Antibody contacts on a helical face of an ASCH domain

An aspartate near the end of a target helix lies between the two chains of the starting antibody, hydrogen-bonded by the heavy chain and salt-bridged by the light. It belongs to an ASCH domain-containing protein from Vulcanisaeta, and the binder is an Fv. All structures and binding effects described here are computed, and none has been measured.

Target sequence: MSLKPQFADEVLTGQKKCEVKIFMGTISKGSIVLVYYSSPVRLVRGYFIAGDSIIVRPSELMSILSDRCRDMPRNNMNYVITKYLRSKKRILILDITNPTILPKAITITITQLN

Starting Fv: VH: QVQLQQSDAELVKPGASVKISCKASGYTFTDLTMHWAKQKPEQGLEWIGYIDPEDGETKYNEKFKGKATLTADKSSSTAYMQLNSLTSEDSAVYFCKRAGSVHWGQGTTLTVSS VL: DIQMTQSPASLSVSVGETVTITCRASENLDEFLAWYQQKQGKSPQLLVYAVDNLLDGVPSRFSGSGSGTQYSLKINSLQSEDFGSYYCQHDSNRVITFGGGTRLEIK

Predicted complex (target, then binder):
Amino acid sequence: MSLKPQFADEVLTGQKKCEVKIFMGTISKGSIVLVYYSSPVRLVRGYFIAGDSIIVRPSELMSILSDRCRDMPRNNMNYVITKYLRSKKRILILDITNPTILPKAITITITQLN
Amino acid sequence: QVQLQQSDAELVKPGASVKISCKASGYTFTDLTMHWAKQKPEQGLEWIGYIDPEDGETKYNEKFKGKATLTADKSSSTAYMQLNSLTSEDSAVYFCKRAGSVHWGQGTTLTVSS
Amino acid sequence: DIQMTQSPASLSVSVGETVTITCRASENLDEFLAWYQQKQGKSPQLLVYAVDNLLDGVPSRFSGSGSGTQYSLKINSLQSEDFGSYYCQHDSNRVITFGGGTRLEIK
Repeated sequence: MSLKPQFADEVLTGQKKCEVKIFMGTISKGSIVLVYYSSPVRLVRGYFIAGDSIIVRPSELMSILSDRCRDMPRNNMNYVITKYLRSKKRILILDITNPTILPKAITITITQLN
Repeated sequence: QVQLQQSDAELVKPGASVKISCKASGYTFTDLTMHWAKQKPEQGLEWIGYIDPEDGETKYNEKFKGKATLTADKSSSTAYMQLNSLTSEDSAVYFCKRAGSVHWGQGTTLTVSS
Repeated sequence: DIQMTQSPASLSVSVGETVTITCRASENLDEFLAWYQQKQGKSPQLLVYAVDNLLDGVPSRFSGSGSGTQYSLKINSLQSEDFGSYYCQHDSNRVITFGGGTRLEIK
């Protein structure tokens, strides 16, 4: 999972309890999700365990964020709302559990991604 | 398809108690809170409170503490609201509403008459 | 606790007129503001979410606007099916707040 550095920090420090993405398929509860810090950092610094997920429409997003993602940092909440409210696509909301910072960050190259 | 089906209208005497049900289908019942609202004839909507069906957490509007008790039964996907010590002021239509802005029950009319 | 004051409380207008309903909040709502329409004997139905986003199937004569503590619902060229009650609504940390409602009646 690739995130902007500021939002990736919120995940790994436990500030963010929910992750919001365009629905591209389910993520199984209990899966290990690697957190890749996007440009300029470009490192995997940690992971979390996928919790429960829900698929929602944009018309429900704000109410469901208020219900399920109460502790989401305000800057992240505003970013998510701005990004997804005008989407015509379904949205995945995923619970974040057991965020863990790796003792050593991992550099990813294009060959490792393939 | 999400549906919230409420129990039938009730006619009761002052001092009695009543338990109104809201049966949920078309989604995972424990994923989202269930809210209740009161509407007296030709008056506005008042939020009563919520229940989280996953862990039983409740929160009440201060006005309804001691009047309303919210419960949920995971096995039947049904939320309940009990109203105690009924008076004519409790005569209203009561709605259940799921988190997410869109889904409301059809309403349950309560008439408290001597 | 957030207070929301909706105005007017009632309005008598003719078909074809333009109506503006206002919702004022005691604090910044961060655009967590929705509008509902309710017909007599029915449950409320969502019209507008996140201030200015119309739910699919809502006529374009409805529009929402506002920010911070003040929000409005506008109905251009009122139709006979638009009569009923209107509510603004805010969600925050599982707490729901409704405006006092606006009853829209035919003149």

The prefixes H: and L: mark the binder's heavy and light chains, while target residues, such as that aspartate, Asp67, have no prefix. Numbering runs sequentially along each chain and follows no antibody scheme. Each mutant is made from, and compared with, the working design, which is the best so far.

The edit H:T33E replaces a CDR-H1 threonine that rests against Asp67 and hydrogen-bonds to it through both side chain and backbone. The calculation strongly disfavors this mutant, and it is set aside. No reliable binding pose emerges. Glutamate probably fails because it swaps a small hydrogen-bond donor for a longer side chain that repels the aspartate.

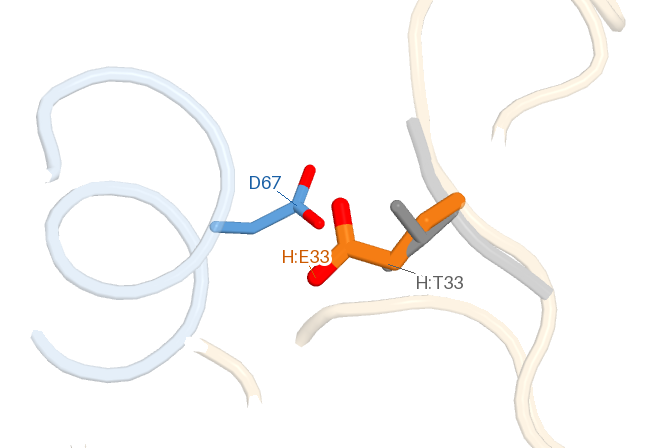
H:T33E is overlaid on the earlier design's pose beside Asp67, with the old side chain gray, the new one orange and the target blue. Here and below, any dashes link polar atoms that lie close in one sampled model; the description keeps to bonds found in a majority of the models.

Nearby, H:D31T changes an aspartate whose backbone hydrogen-bonds to Arg68. The edit is predicted to improve binding and enters the working design. Threonine keeps the same bond, so the contacts do not explain the gain, although removing a negative charge near the target's Asp52 may help.

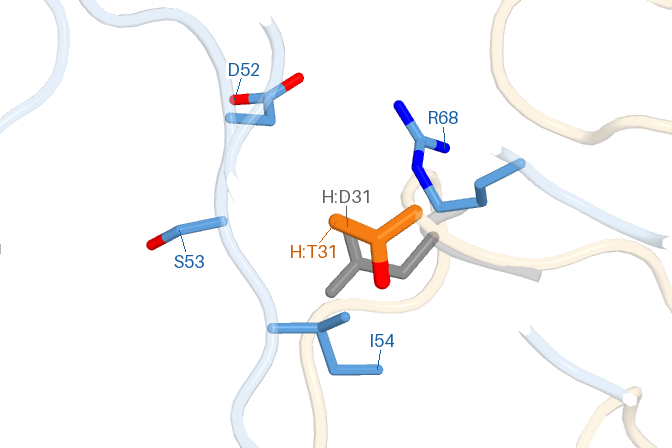
H:D31T is shown with Asp52, Ser53, Ile54 and Arg68.

The next mutant combines L:N53D and L:R94K. In CDR-L2, L:Asn53 lies against Leu85 and hydrogen-bonds to Arg86. In CDR-L3, L:Arg94 bonds to Ser66 through its backbone, forms both a salt bridge and a hydrogen bond with Asp67, and packs against Arg70 despite their like charges. The pair is predicted to impair binding severely and is discarded. The complex cannot be modelled with confidence. Lysine may not reproduce arginine's spread of contacts, and aspartate may sit poorly against leucine, but their effects cannot be separated.

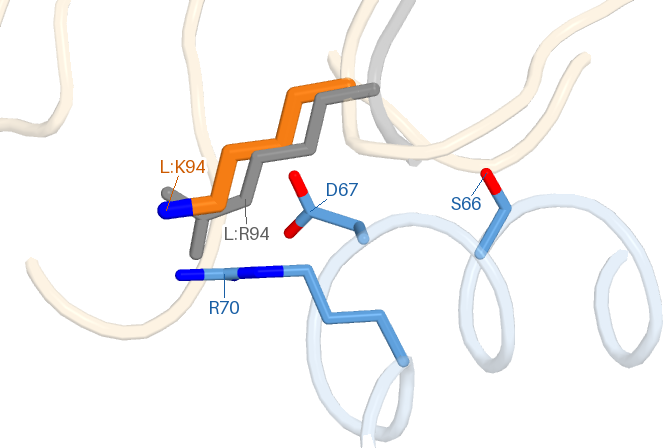
L:R94K is shown with Ser66, Asp67 and Arg70.

L:A50D alters a CDR-L2 alanine nestled against Met62 and Leu85. This mutant is heavily disfavored by the calculation and is not kept. It yields no dependable pose, plausibly because a carboxylate must give up its water to fit between two nonpolar side chains, with nothing to pay for the loss.

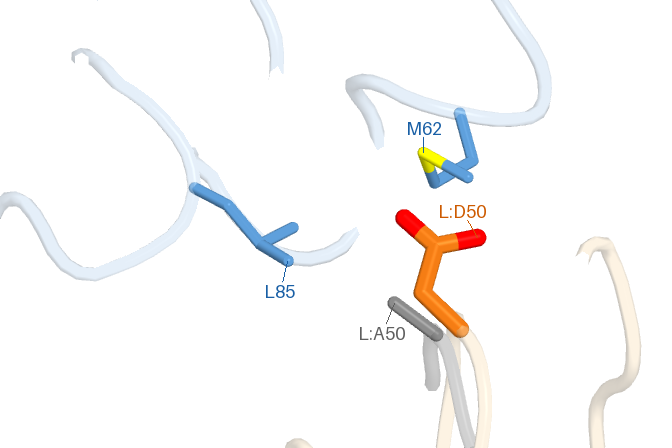
L:A50D is overlaid on the earlier design's pose beside Met62 and Leu85.

H:T30N edits a CDR-H1 threonine with no consistent target contact. Predicted binding is essentially unchanged, and the working design stays as it is. The asparagine only grazes Asp52, while H:Thr31 comes to rest against that residue. These peripheral contacts appear to add little.

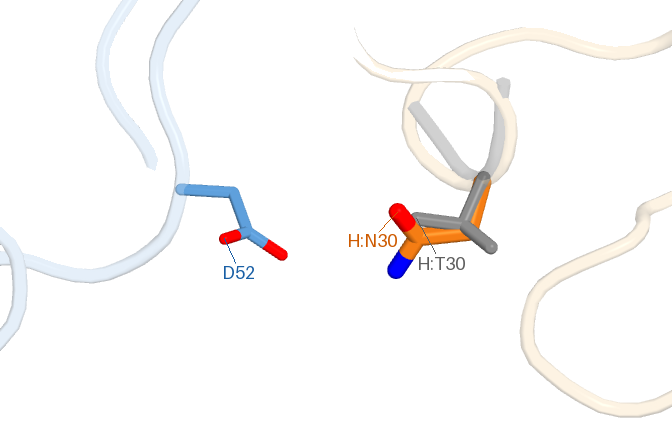
H:T30N is shown with Asp52.

In CDR-L3, L:N93L replaces an asparagine that packs against Arg70 and makes a backbone hydrogen bond to Ser66. The edit is predicted to impair binding greatly, so asparagine stays. Leucine still meets Arg70, but the backbone bonds to Ser66 disappear from both this position and L:Arg94, and L:Ala50 loses Met62. Asparagine may therefore support the loop shape that presents the backbone to Ser66.

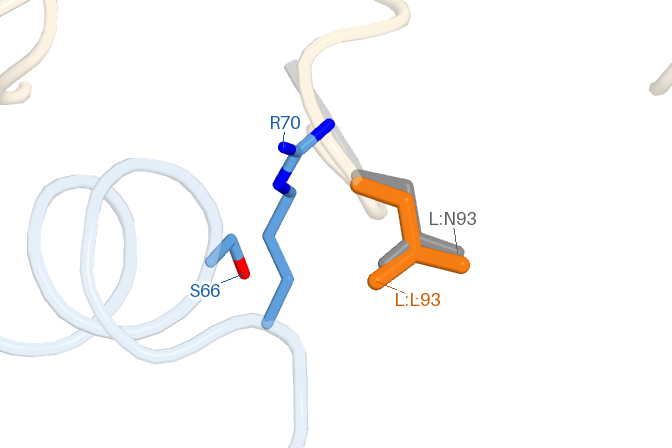
L:N93L is shown with Ser66 and Arg70.

Two CDR-H1 edits come together in H:F29S and H:T31P. The phenylalanine has no steady contact with the target, and the threonine bonds to Arg68 through its backbone. The calculation favors this mutant, which becomes the working design. Serine likewise makes no steady contact and proline only brushes Arg68, but the interface shifts around them. H:Thr30 gains a hydrogen bond to the Ser53 backbone, H:Lys97 gains one to Ser63, and L:Phe32 reaches Leu65. Lost are the packing of H:Thr33 on Asp67, the salt bridge from H:Arg98 to Glu60 and the bond from L:Asp91 to Ser63. A reshaped loop could account for the gain, though neither edit can be credited alone.

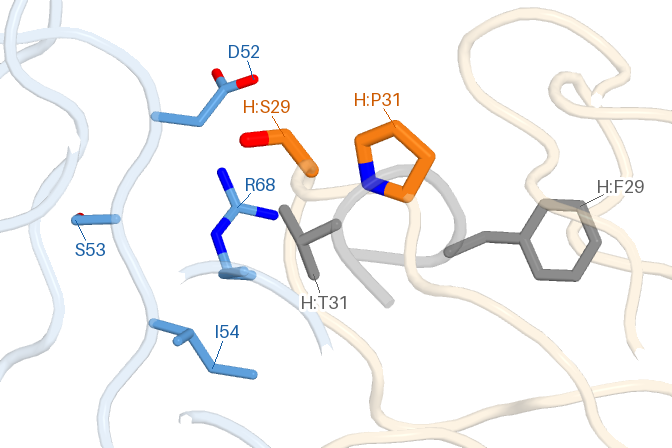
H:T31P and H:F29S are shown with Asp52, Ser53, Ile54 and Arg68.

H:L32F enlarges a CDR-H1 leucine that lies against Ile54. The calculation is about indifferent to the change, and leucine is retained. Phenylalanine also packs on Ile54, while the hydrogen bonds from H:Thr30 to Ser53 and from H:Lys97 to Ser63 are lost. The ring seems to be tolerated without finding additional surface.

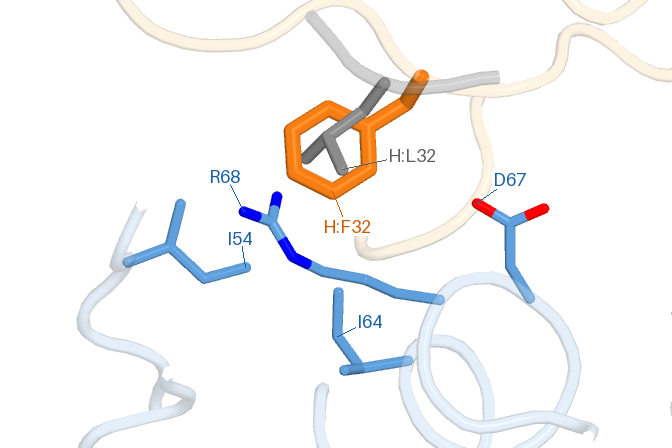
H:L32F is shown with Ile54, Ile64, Asp67 and Arg68.

H:T30M replaces the threonine that now touches Asp52 and bonds to the Ser53 backbone. It is predicted to improve binding and is carried forward. Methionine gives up that bond but spreads across Asp52, Ser53, Ile54, Arg68 and Ile93. In addition, H:Pro31 makes a backbone hydrogen bond to Arg68, and H:Glu54 forms a salt bridge with it. A long, flexible, nonpolar side chain probably covers strand surface beyond the reach of threonine or asparagine, although asparagine was tried in an earlier version of the loop.

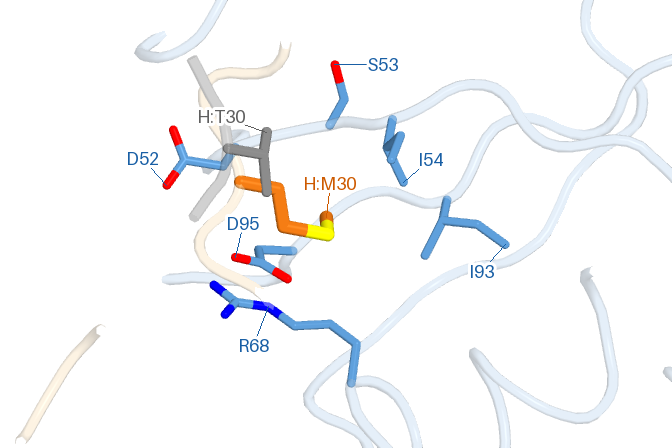
H:T30M is shown with Asp52, Ser53, Ile54, Arg68, Ile93 and Asp95.

Another mutant pairs H:L32R with L:S92T. The leucine at this stage lightly touches Ile54, Ile64 and Asp67, and the CDR-L3 serine makes a backbone hydrogen bond to Ser66. Together the edits are strongly disfavored by the calculation and are dropped. No credible pose is found. Arginine would bring charge against two isoleucines and close to Arg68, while threonine's branching might disturb CDR-L3; either or both could be responsible.

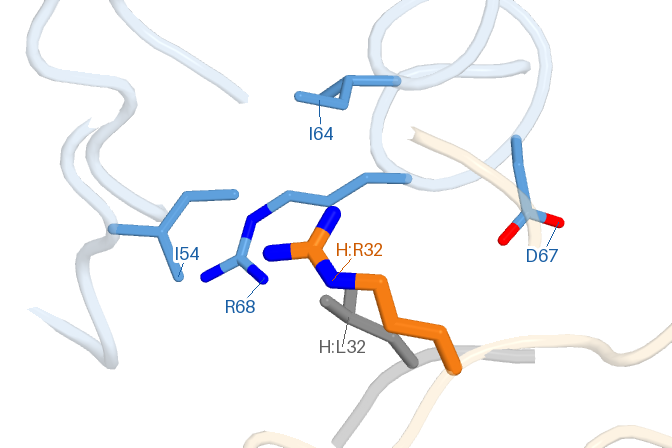
H:L32R is shown with Ile54, Ile64, Asp67 and Arg68.

L:F32P removes a CDR-L1 ring that packs against Met62, Leu65, Met77 and Ile81. The predicted result is a large impairment of binding, and phenylalanine stays. The mutant cannot be placed confidently on the target. Proline is probably too small to cover this hydrophobic patch, and it may also distort the loop.

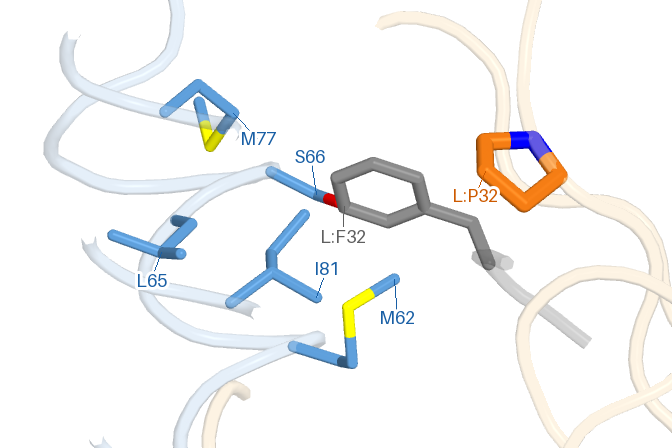
L:F32P is shown with Met62, Leu65, Ser66, Met77 and Ile81.

L:L55M changes a CDR-L2 leucine that scarcely reaches Ser59. The edit is predicted to leave binding much as it is and is not adopted. Methionine makes fuller contact with Ser59, but a small polar residue presumably offers a nonpolar side chain little reward.

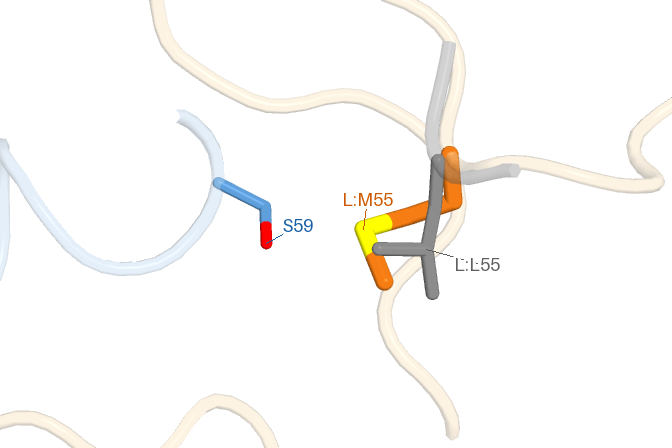
L:L55M is shown with Ser59.

L:N53T edits the asparagine that, in the current working design, simply rests against Leu85. The calculation disfavors the mutant, and the working design stands. Threonine trades the Leu85 contact for a hydrogen bond to Arg86. Elsewhere, H:Leu32 packs on Ile64, L:Phe32 reaches Ser66, and L:Asn93 bonds to the Ser66 backbone. That these gains do not suffice suggests that covering Leu85 matters, though the contacts leave the cause uncertain.

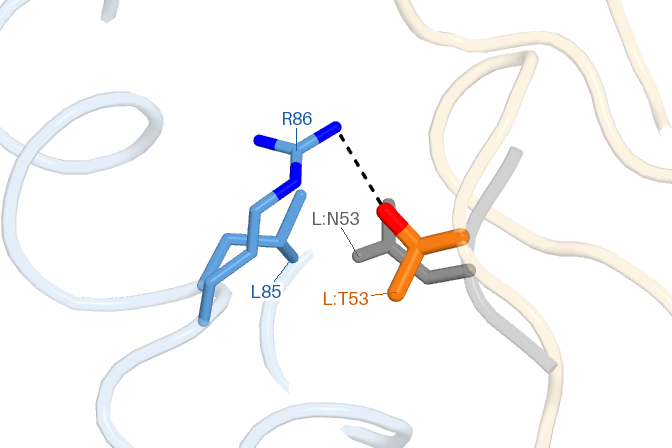
L:N53T is shown with Leu85 and Arg86.

L:Y49D and L:D91E are made together. The framework tyrosine lies across Pro58, Ser59 and Leu85, and the CDR-L3 aspartate hydrogen-bonds to Ser66. This mutant is predicted to impair binding and is set aside. L:Asp49 packs only on Met62, and L:Glu91 touches Ser66 without bonding to it. L:Ala50 loses Leu85, and L:Ser92 and L:Arg94 each lose a backbone bond to Ser66, while new packing appears on Ile64, Ser66 and Arg74. Both the missing ring and the thinner hydrogen-bond network are plausible causes.

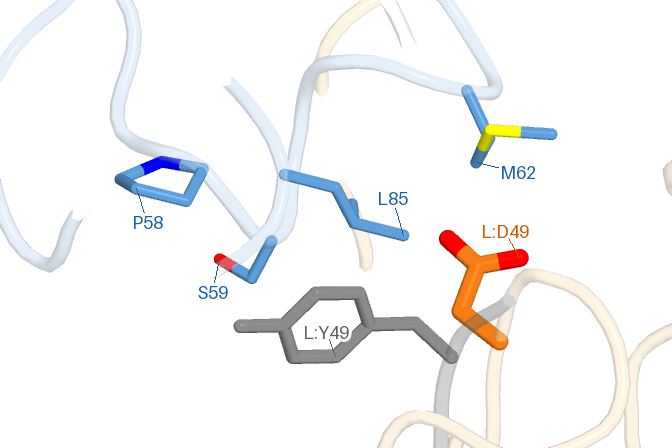
L:Y49D is shown with Pro58, Ser59, Met62 and Leu85.

L:N53K, again at the asparagine against Leu85, is combined with L:I96M, at a CDR-L3 isoleucine with no regular target contact. The pair is disfavored by the calculation and is not kept. Lysine only skims Leu85, and methionine makes no steady contact. The salt bridge from L:Asp52 to Arg86 is lost, as are the L:Ala50 contact with Leu85 and the L:Asp91 bond to Ser66, although H:Leu32 and L:Phe32 gain some packing. A positive charge near Arg86 may be unwelcome, and weaker cover of Leu85 echoes the threonine mutant, but a contribution from L:I96M cannot be excluded.

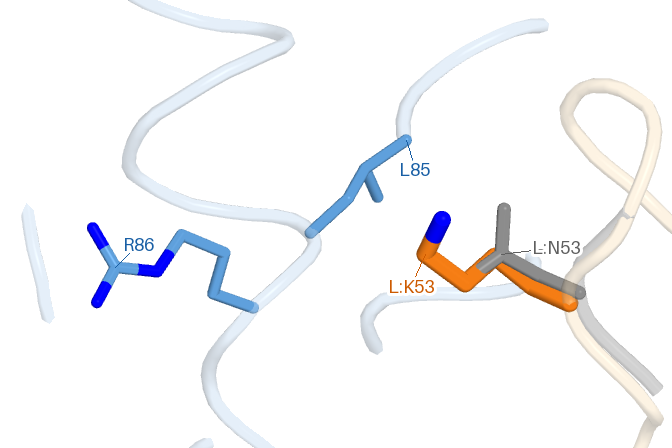
L:N53K is shown with Leu85 and Arg86.

The best design overall is the working design established by H:T30M. It differs from the start by H:F29S, H:T30M and H:D31P, the proline having arrived by way of threonine. It is predicted to bind much better than the starting Fv, and its modelled interface is of moderate confidence.

Final Fv: VH: QVQLQQSDAELVKPGASVKISCKASGYTSMPLTMHWAKQKPEQGLEWIGYIDPEDGETKYNEKFKGKATLTADKSSSTAYMQLNSLTSEDSAVYFCKRAGSVHWGQGTTLTVSS VL: DIQMTQSPASLSVSVGETVTITCRASENLDEFLAWYQQKQGKSPQLLVYAVDNLLDGVPSRFSGSGSGTQYSLKINSLQSEDFGSYYCQHDSNRVITFGGGTRLEIK

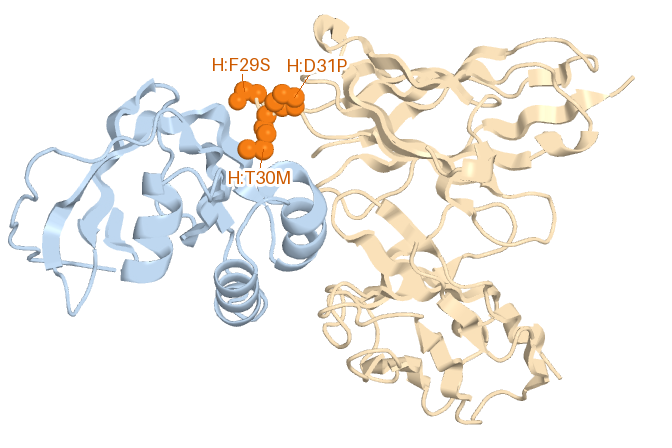
The final complex is shown with the target pale blue, the binder pale orange and the side chains that differ from the start as orange spheres.

On this target, the predictions favor a polar center flanked by nonpolar packing. At the center, they support a small hydrogen-bond donor, H:Thr33, facing Asp67, and a CDR-L3 that offers Ser66 the backbone of L:Ser92, L:Asn93 and L:Arg94 along with a bond from L:Asp91. Of these light-chain residues, only the asparagine is tested alone. CDR-H3 adds hydrogen bonds to Ser63 through H:Lys97 and H:Gly100, which no edit probes directly.

On one flank, the predictions favor the aromatic ring of L:Phe32 over Met62, Leu65, Met77 and Ile81, with the small L:Ala50 against Met62 and Leu85. L:Asn53 and, less certainly, L:Tyr49 appear worth keeping around Leu85. On the other flank, where all the gains arise, they favor the long nonpolar H:Met30 across Ile54 and Ile93, an uncharged residue at H:31, and leucine or phenylalanine at H:32. They argue against placing an acid opposite Asp67, putting charge against the nonpolar patches, removing the L:Phe32 ring, or loosening the backbone's hold on Ser66.